# Side-chain swaps in a nanobody against a helix-turn-helix protein

Target, a helix-turn-helix protein: MDYDKPLTKKQCELFAFMLKQKRIVNKVTLKELGSKLGYSIATISNWENLKSAPDLYNVEDVATYFNLPLNVFIGEG

Starting nanobody, numbered sequentially along the chain: QLQLVESGGGLVQAGGSMRLSCAASRNIGNFAVGWHRQAPGKQRELVAKIFRTNLLYADSVKGRFTISRDNTKNTVYLQMNSLKVEDTAVYYCAALDDPLNRRYWGQGTQVTVSS

Co-folded model of the target and the binder:
């Protein structure tokens, strides 16, 4: 419920950039990340290419995977 | 339609243990299932997530909490050991059906850890 609000365009762009950066730096494939979190390769790829908007639960999953705070991925709220 | 019902919450002394259950109305073997918690005045946070054999934990609970699944009972568990006062929160179970990007939530169960 609290996490149902859409992210802004700026937040989606930051998330896409940071997700790809952290994934590449840590040598994590789309398949590996998706298998851990319960997302398809297509789902993650669409976030990275700005073809779909994540919700805050998606961002939280990714942030937890990398053990980083949410603001790394979407900025201060 | 999928319904989730949490149970097992209550009052426990610090250092104690508690097991939460999330019972689903149908098979959830292909769902990623997570436990979230929200303490008073705080933002809801992911605690643990299970997808097939893959497990993910928030850093604050690693080594103390264990998420598990019994697909024959359509139930996901959260075993919480070495409980701390800061673990006090309402705990919510959530299931994600990724192809449909659909999330299902339980009603929550209160966990109160007293010192």
């Amino acid at each position: 419920m609290d996490y149902d609000k859409p992210l802004t365009k700026k937040q989606c762009e930051l998330f896409a950039f940071m997700l790809k950066q952290k994934r590449i730096v840590n040598k994590v494939t789309l398949k590996e990340l998706g298998s851990k979190l319960g997302y398809s390769i297509a789902t993650i790829s669409n976030w990275e290419n700005l073809k779909s908007a994540p919700d805050l639960y998606n961002v939280e999953d990714v942030a937890t995977y990398f053990n980083l705070p949410l603001n790394v991925f979407i900025g201060e709220g | 339609q999928l319904q989730l019902v949490e149970s097992g919450g209550g009052l426990v002394q610090a250092g104690g243990s508690m097991r939460l259950s999330c019972a689903a109305s149908r098979n959830i073997g292909n769902f990623a299932v997570g436990w979230h918690r929200q303490a008073p005045g705080k933002q809801r946070e992911l605690v643990a997530k299970i997808f097939r054999t893959n497990l993910l934990y928030a850093d604050s609970v690693k080594g103390r909490f264990t998420i598990s699944r019994d697909n024959t009972k359509n139930t996901v568990y959260l075993q919480m050991n070495s409980l701390k006062v800061e673990d006090t929160a309402v705990y919510y179970c959530a299931a994600l059906d990724d192809p449909l990007n659909r999330r299902y939530w339980g009603q929550g169960t209160q966990v109160t850890v007293s010192s």

The structures and effects on binding described here are computed predictions, presumably reasonable guesses but not measurements.

Mutant 1. Ala32Leu/Phe51Tyr/Asn54Asp underperforms the starting design in silico by a wide margin. Originally, the binder's Ala32 in CDR1 grazes target Leu37 and Gly38. In CDR2, Phe51 rests on target Ser35 and Gly38, while Asn54 hydrogen-bonds to the Ser35 backbone. Added bulk may fit poorly so near the target's main chain, but the mutant has no reliable pose to confirm this.

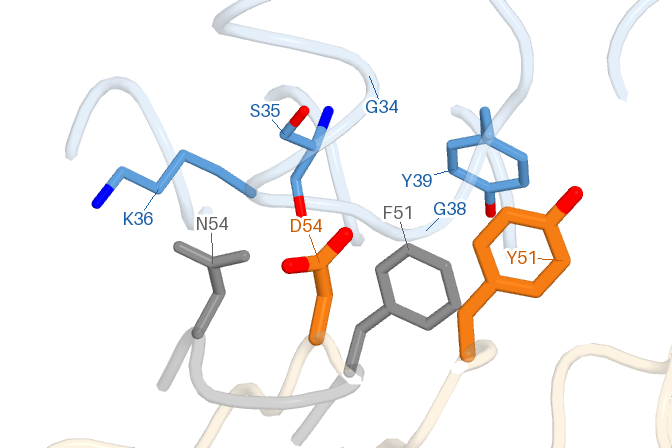
Phe51Tyr/Asn54Asp, with old side chains in gray, new ones in orange, and target Gly34, Ser35, Lys36, Gly38 and Tyr39 in blue. In every panel, a dashed line is a polar contact in that particular model; the text counts only contacts that most of the models share.

Mutant 2. Asn54Gln is about neutral in silico, so the starting design remains the current lead. The longer amide still touches target Ser35 and Lys36 but loses the backbone hydrogen bond. Elsewhere, binder Asn101 gains one to target Asp55, which may compensate.

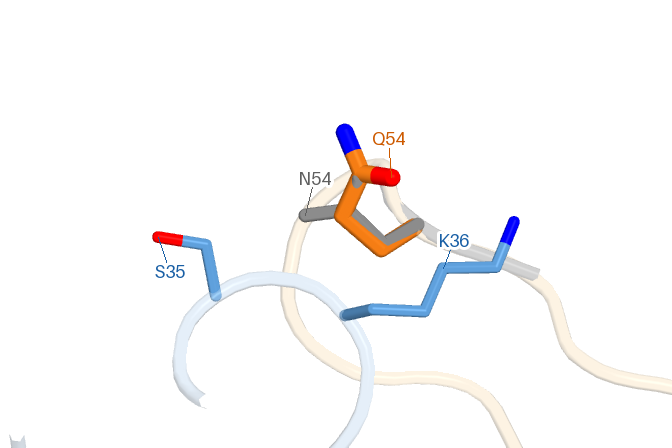
Asn54Gln beside target Ser35 and Lys36.

Mutant 3. Ala58Lys/Asp98Phe/Arg103Gln brings a large predicted loss. In the current lead's CDR3, Asp98 hydrogen-bonds to target Ser40 and Thr43, and Arg103 forms a salt bridge with target Asp55. Ala58 in CDR2 only brushes target Thr64. Removing the two CDR3 charges plausibly explains why no dependable pose emerges, though the three effects cannot be separated.

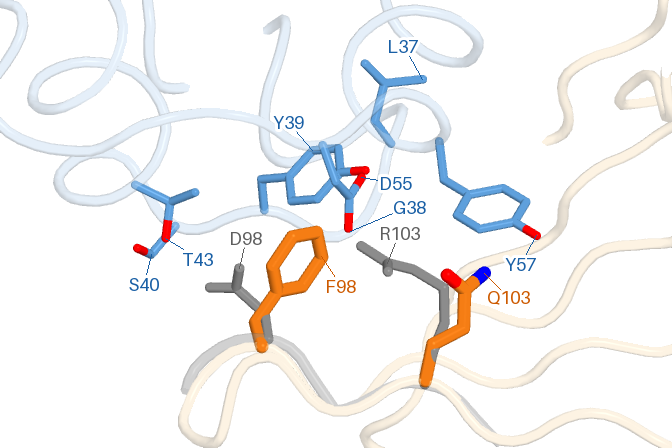
Asp98Phe/Arg103Gln overlaid on the earlier pose, with target Tyr39, Ser40, Thr43, Asp55 and Tyr57.

Mutant 4. With Lys49Trp/Phe51Glu/Asn54Glu, the binder falls far behind in silico and cannot be placed with confidence. Lys49 in CDR2 normally pairs with target Asp61 and hydrogen-bonds to the backbone of target Leu37. Tryptophan cannot form that salt bridge, and glutamate at binder position 51 may be costly to bury where a phenyl ring sat.

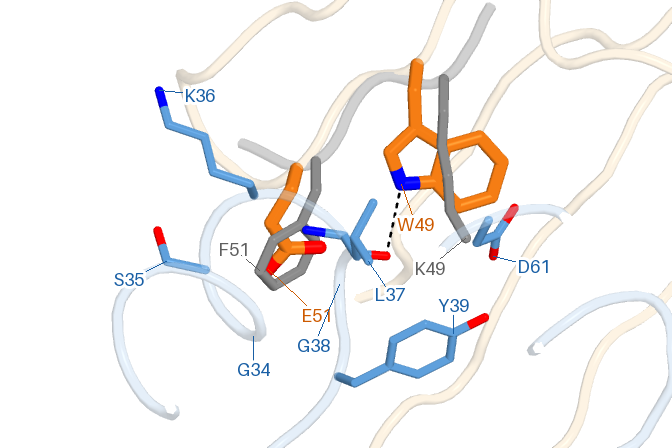
Lys49Trp/Phe51Glu near target Ser35, Leu37, Gly38 and Asp61.

Mutant 5. Phe51Tyr/Asn54Ile/Leu55Tyr underperforms in silico. The pose shifts, and the binder's ring at 51 moves from target Ser35 toward Tyr39 and Ser40. Binder positions 54 and 55 lose their hydrogen bonds to target Ser35 and Lys36, and framework Arg44 and Leu46 lose theirs to target Tyr3 and Glu60. Changes within CDR2 can apparently unsettle contacts outside it.

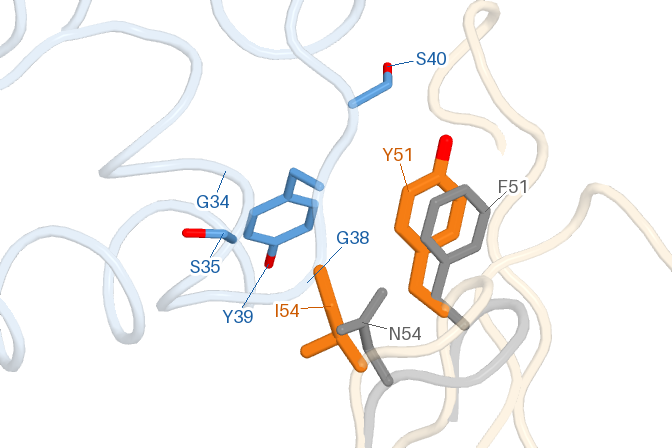
Phe51Tyr/Asn54Ile near target Ser35, Gly38, Tyr39 and Ser40, with the old binder overlaid on the new pose.

Mutant 6. Gly29Asn/Asn30Asp/Phe31Leu leaves the prediction essentially unchanged and is not kept. These CDR1 positions make no persistent contact with the target before or after, which probably explains their tolerance.

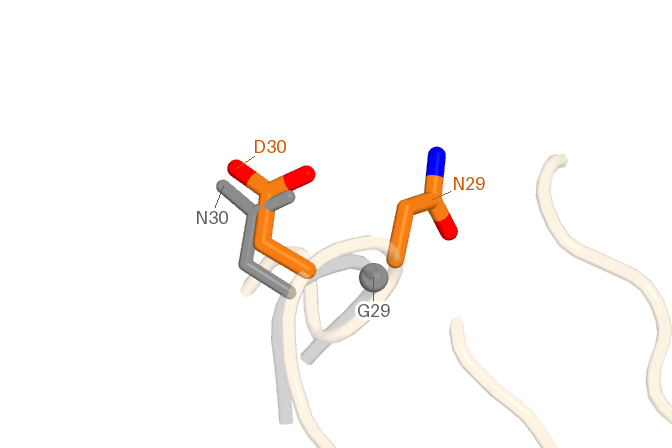
Gly29Asn/Asn30Asp, with no target residue near enough to draw.

Mutant 7. Lys49Met/Phe51Tyr/Asn54Arg is predicted to destabilize the complex severely, leaving no trustworthy pose. Methionine resembles lysine in shape but offers neither a charge for target Asp61 nor a hydrogen-bond donor for target Leu37. The two accompanying CDR2 swaps could matter just as much.

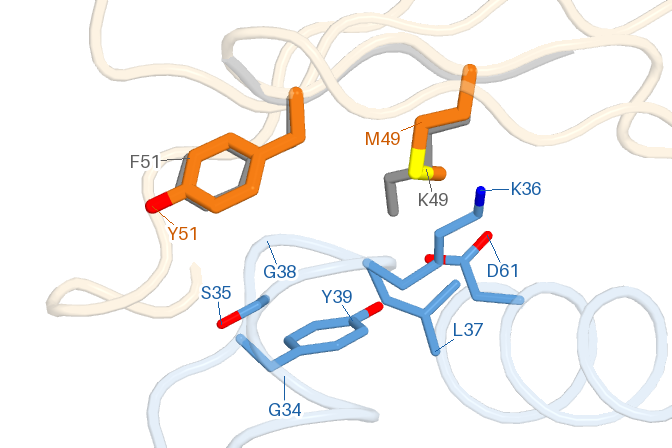
Lys49Met/Phe51Tyr with target Ser35, Leu37, Gly38 and Asp61.

Mutant 8. For Phe51Tyr/Leu55Ile/Asp98Leu, the predicted loss is large and the pose uncertain. Leucine is close to aspartate in size, but its side chain cannot accept hydrogen bonds from target Ser40 and Thr43. That is a likely cost, although the CDR2 swaps may add to it.

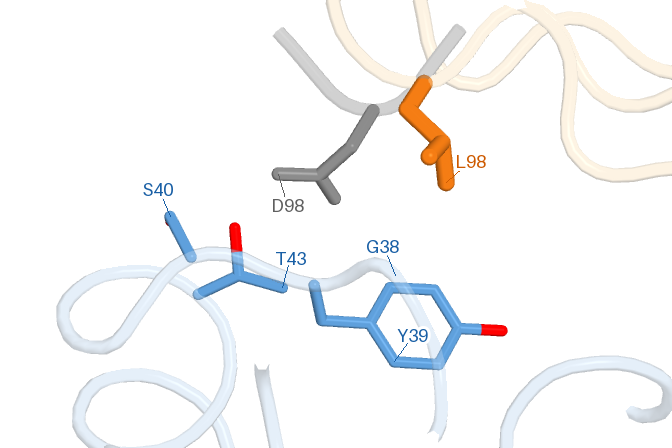
Asp98Leu beside target Gly38, Tyr39, Ser40 and Thr43.

Mutant 9. Phe51Leu/Leu56Thr/Asp98Glu underperforms badly in silico, without a credible pose. Glutamate keeps the charge at binder position 98 but may overreach target Ser40 and Thr43. Meanwhile, both CDR2 swaps shrink hydrophobic side chains that lie against the target.

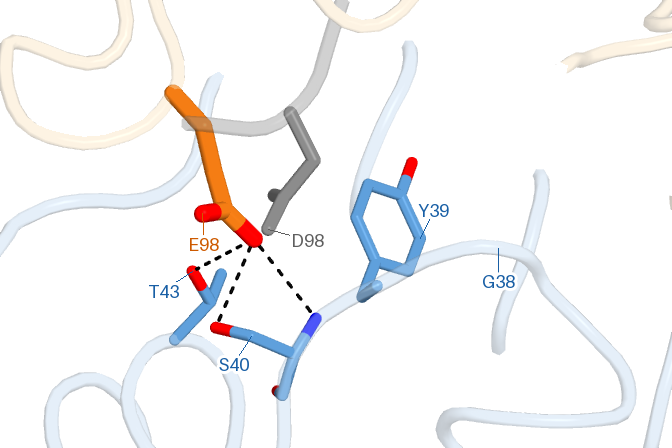
Asp98Glu with target Gly38, Tyr39, Ser40 and Thr43.

Mutant 10. Leu56Thr alone produces a large predicted loss, and the binder no longer docks convincingly. Its Leu56 nestles among target Lys36, Thr64 and Tyr65, a site that the shorter, more polar threonine probably cannot fill. This swap could be enough to account for mutant 9, so that result says little about its other two.

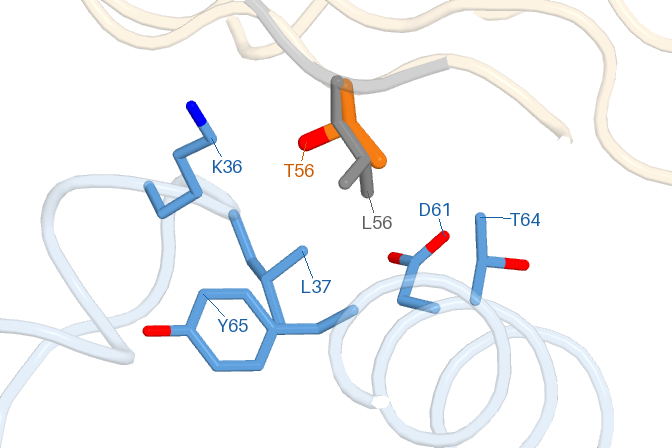
Leu56Thr overlaid on the earlier pose, with target Lys36, Leu37, Thr64 and Tyr65.

Mutant 11. Leu96Tyr outperforms the starting design in silico and becomes the current lead. Both the old and new CDR3 side chains lie against target Tyr39, and an aromatic ring may give it a broader partner. Binder Asn54 stops packing against target Ser35, but the net effect is favorable.

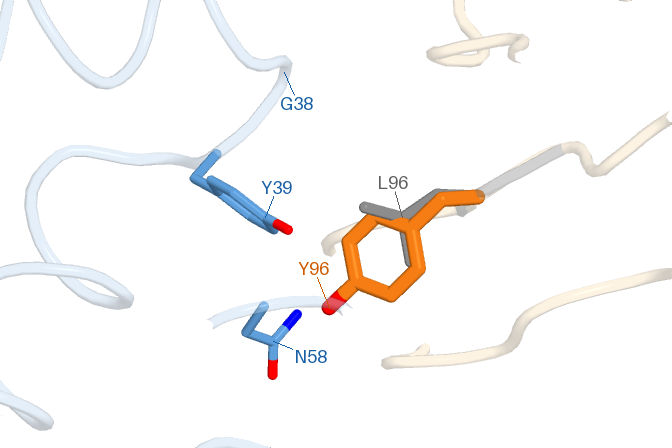
Leu96Tyr near target Gly38, Tyr39 and Asn58.

Mutant 12. Adding Asn30Ser/Lys49His/Asn101Ser yields a predicted gain, and all three swaps are carried forward. Binder His49 keeps the hydrogen bond to the backbone of target Leu37 and now leans against that residue. The salt bridge to target Asp61 disappears, as does binder Leu55's backbone bond to target Lys36, so neither seems essential. The new serines make no lasting target contact, but the histidine is not tested alone and cannot take sole credit.

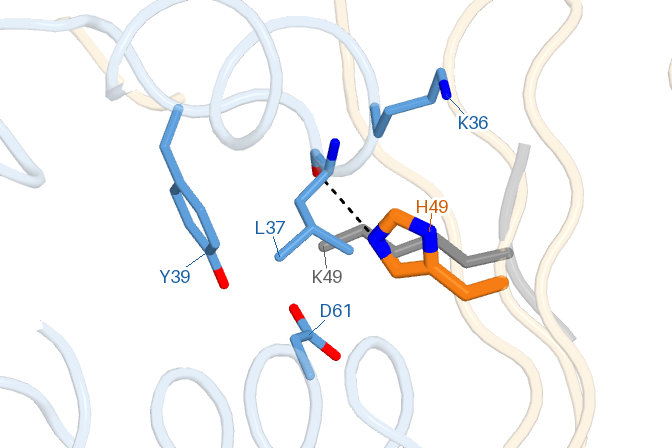
Lys49His among target Lys36, Leu37, Tyr39 and Asp61.

Mutant 13. Ala32Ser/Leu56Asn/Asp98Ser is predicted to destabilize the complex greatly. Binder Ser32 meets target Gly38, and binder Ser98 still hydrogen-bonds to target Ser40 and Thr43. However, Asn56 gives up the leucine's contacts with target Thr64 and Tyr65, and framework Gln43 and Leu46 lose hydrogen bonds to target Met1 and Glu60. Lost hydrophobic packing and the missing charge may both contribute.

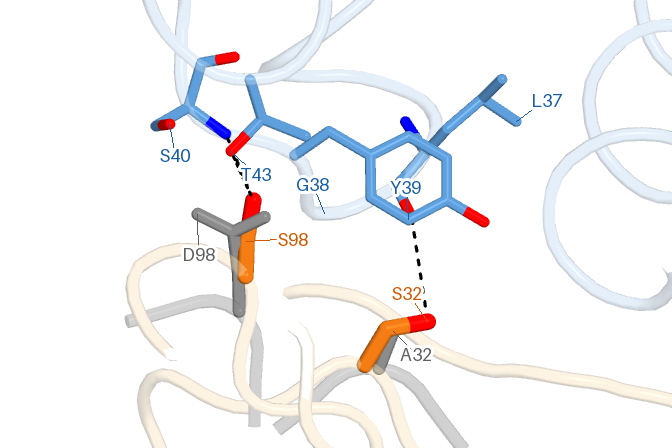
Ala32Ser/Asp98Ser with target Leu37, Gly38, Tyr39, Ser40 and Thr43.

Mutant 14. His49Arg/Leu56Tyr/Tyr57Pro, all in the binder's CDR2, heavily underperforms the current lead in silico. Arg49 restores the salt bridge to target Asp61 and Tyr56 hydrogen-bonds to the backbone of target Lys36, while Asn54 loses its bond to target Ser35. These contacts do not explain so large a drop. Proline may distort CDR2, or the larger side chains may crowd it.

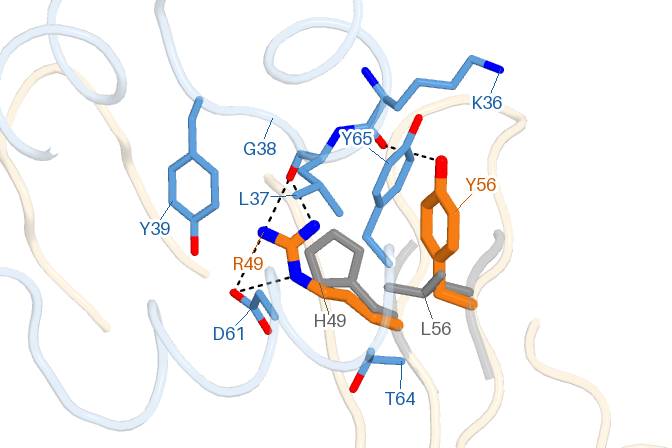
His49Arg/Leu56Tyr near target Lys36, Leu37, Asp61 and Tyr65.

Mutant 15. From Phe51Leu/Tyr57Phe/Asp98Ser comes a steep predicted loss, with no well-defined pose. The binder's Tyr57 only skims target Thor64. Suspicion therefore falls more on losing the Phe51 ring, which covers target Ser35, Leu37 and Gly38, and on losing the binder's carboxylate at 98.

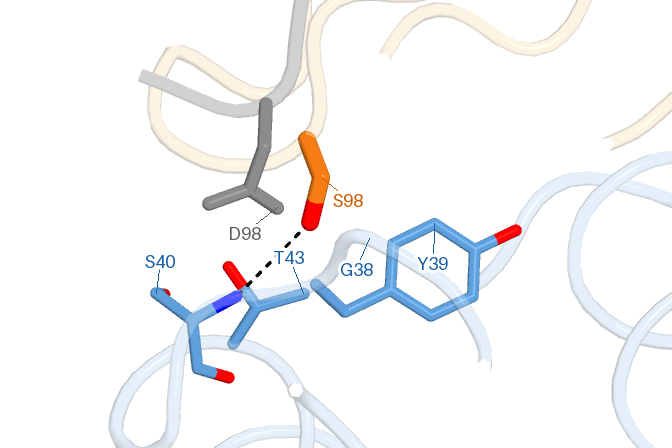
Asp98Ser beside target Gly38, Tyr39, Ser40 and Thr43.

Mutant 16. Gly29Asn/Ala32Ser/Pro99Gly is predicted to stabilize the complex and becomes the current lead. Binder positions 29 and 99 have no persistent target contact, and Ser32 only grazes target Leu37. The visible gain is that binder Asp98 now also packs against target Thr43. Glycine next door may let CDR3 settle more closely, though no swap is isolated.

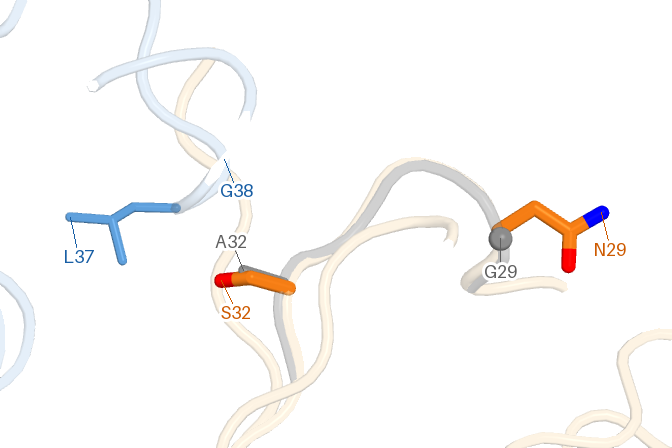
Gly29Asn/Ala32Ser with target Leu37 and Gly38.

Mutant 17. On its own, Asp98Ser causes a large predicted loss. Serine retains contact with target Tyr39 and the Ser40 backbone, but loses the hydrogen bonds to the side chains of target Ser40 and Thr43. It reaches Thr43 in mutant 13, which also fares poorly, so the carboxylate's charge and ability to engage several donors at once probably matter.

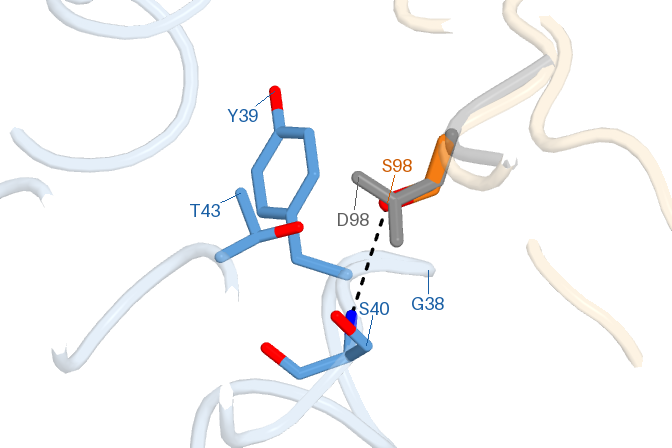
Asp98Ser near target Gly38, Tyr39, Ser40 and Thr43.

Mutant 18. Arg103Tyr underperforms sharply in silico, and its pose is unresolved. The binder's arginine both pairs with target Asp55 and lies against target Tyr57. Tyrosine offers a flat surface but no positive charge, which suggests that this salt bridge is important.

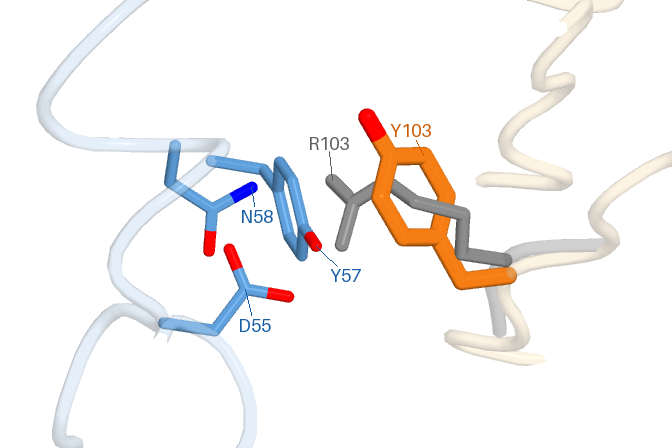
Arg103Tyr overlaid on the earlier pose, with target Asp55, Tyr57 and Asn58.

The best design overall is mutant 16, which carries Gly29Asn/Asn30Ser/Ala32Ser/Lys49His/Leu96Tyr/Pro99Gly/Asn101Ser. It far outperforms the start in silico and has a confidently predicted interface.

Final sequence: QLQLVESGGGLVQAGGSMRLSCAASRNINSFSVGWHRQAPGKQRELVAHIFRTNLLYADSVKGRFTISRDNTKNTVYLQMNSLKVEDTAVYYCAAYDDGLSRRYWGQGTQVTVSS

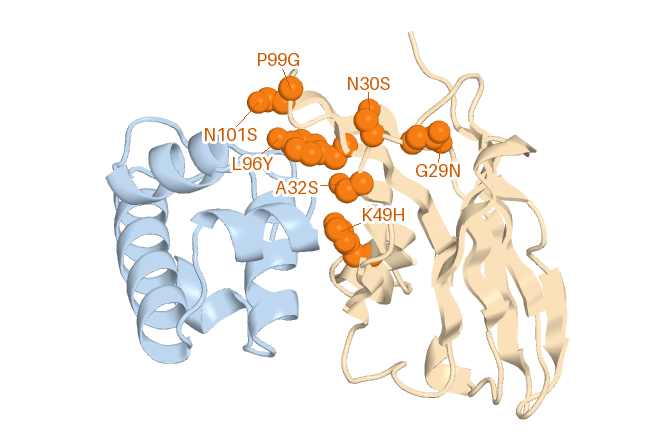
The final complex, with the target in pale blue, the binder in pale orange and side chains that differ from the start as orange spheres.

Against this target, the predictions favor a CDR3 with aspartate at 98 for target Ser40 and Thr43, arginine at 103 for target Asp55 and Tyr57, and tyrosine at 96 against target Tyr39. In CDR2 they favor leucine at 56, which ends up against target Leu37 and Tyr65. A single swap supports each of these choices.

Less directly, they favor histidine at binder position 49, bonded to the backbone of target Leu37, and phenylalanine at 51, covering target Ser35 through Gly38. Either asparagine or glutamine serves at 54. Framework His36, Gln43, Leu46 and Trp105 complete the modelled interface but are untested, while binder positions 29 to 31, 99 and 101 tolerate the changes tried.

The predictions argue against removing the charge at binder position 98 or 103 and against a small polar residue at 56. Replacing Phe51, or putting tryptophan, methionine or arginine at 49, also looks risky, although those swaps appear only in combinations.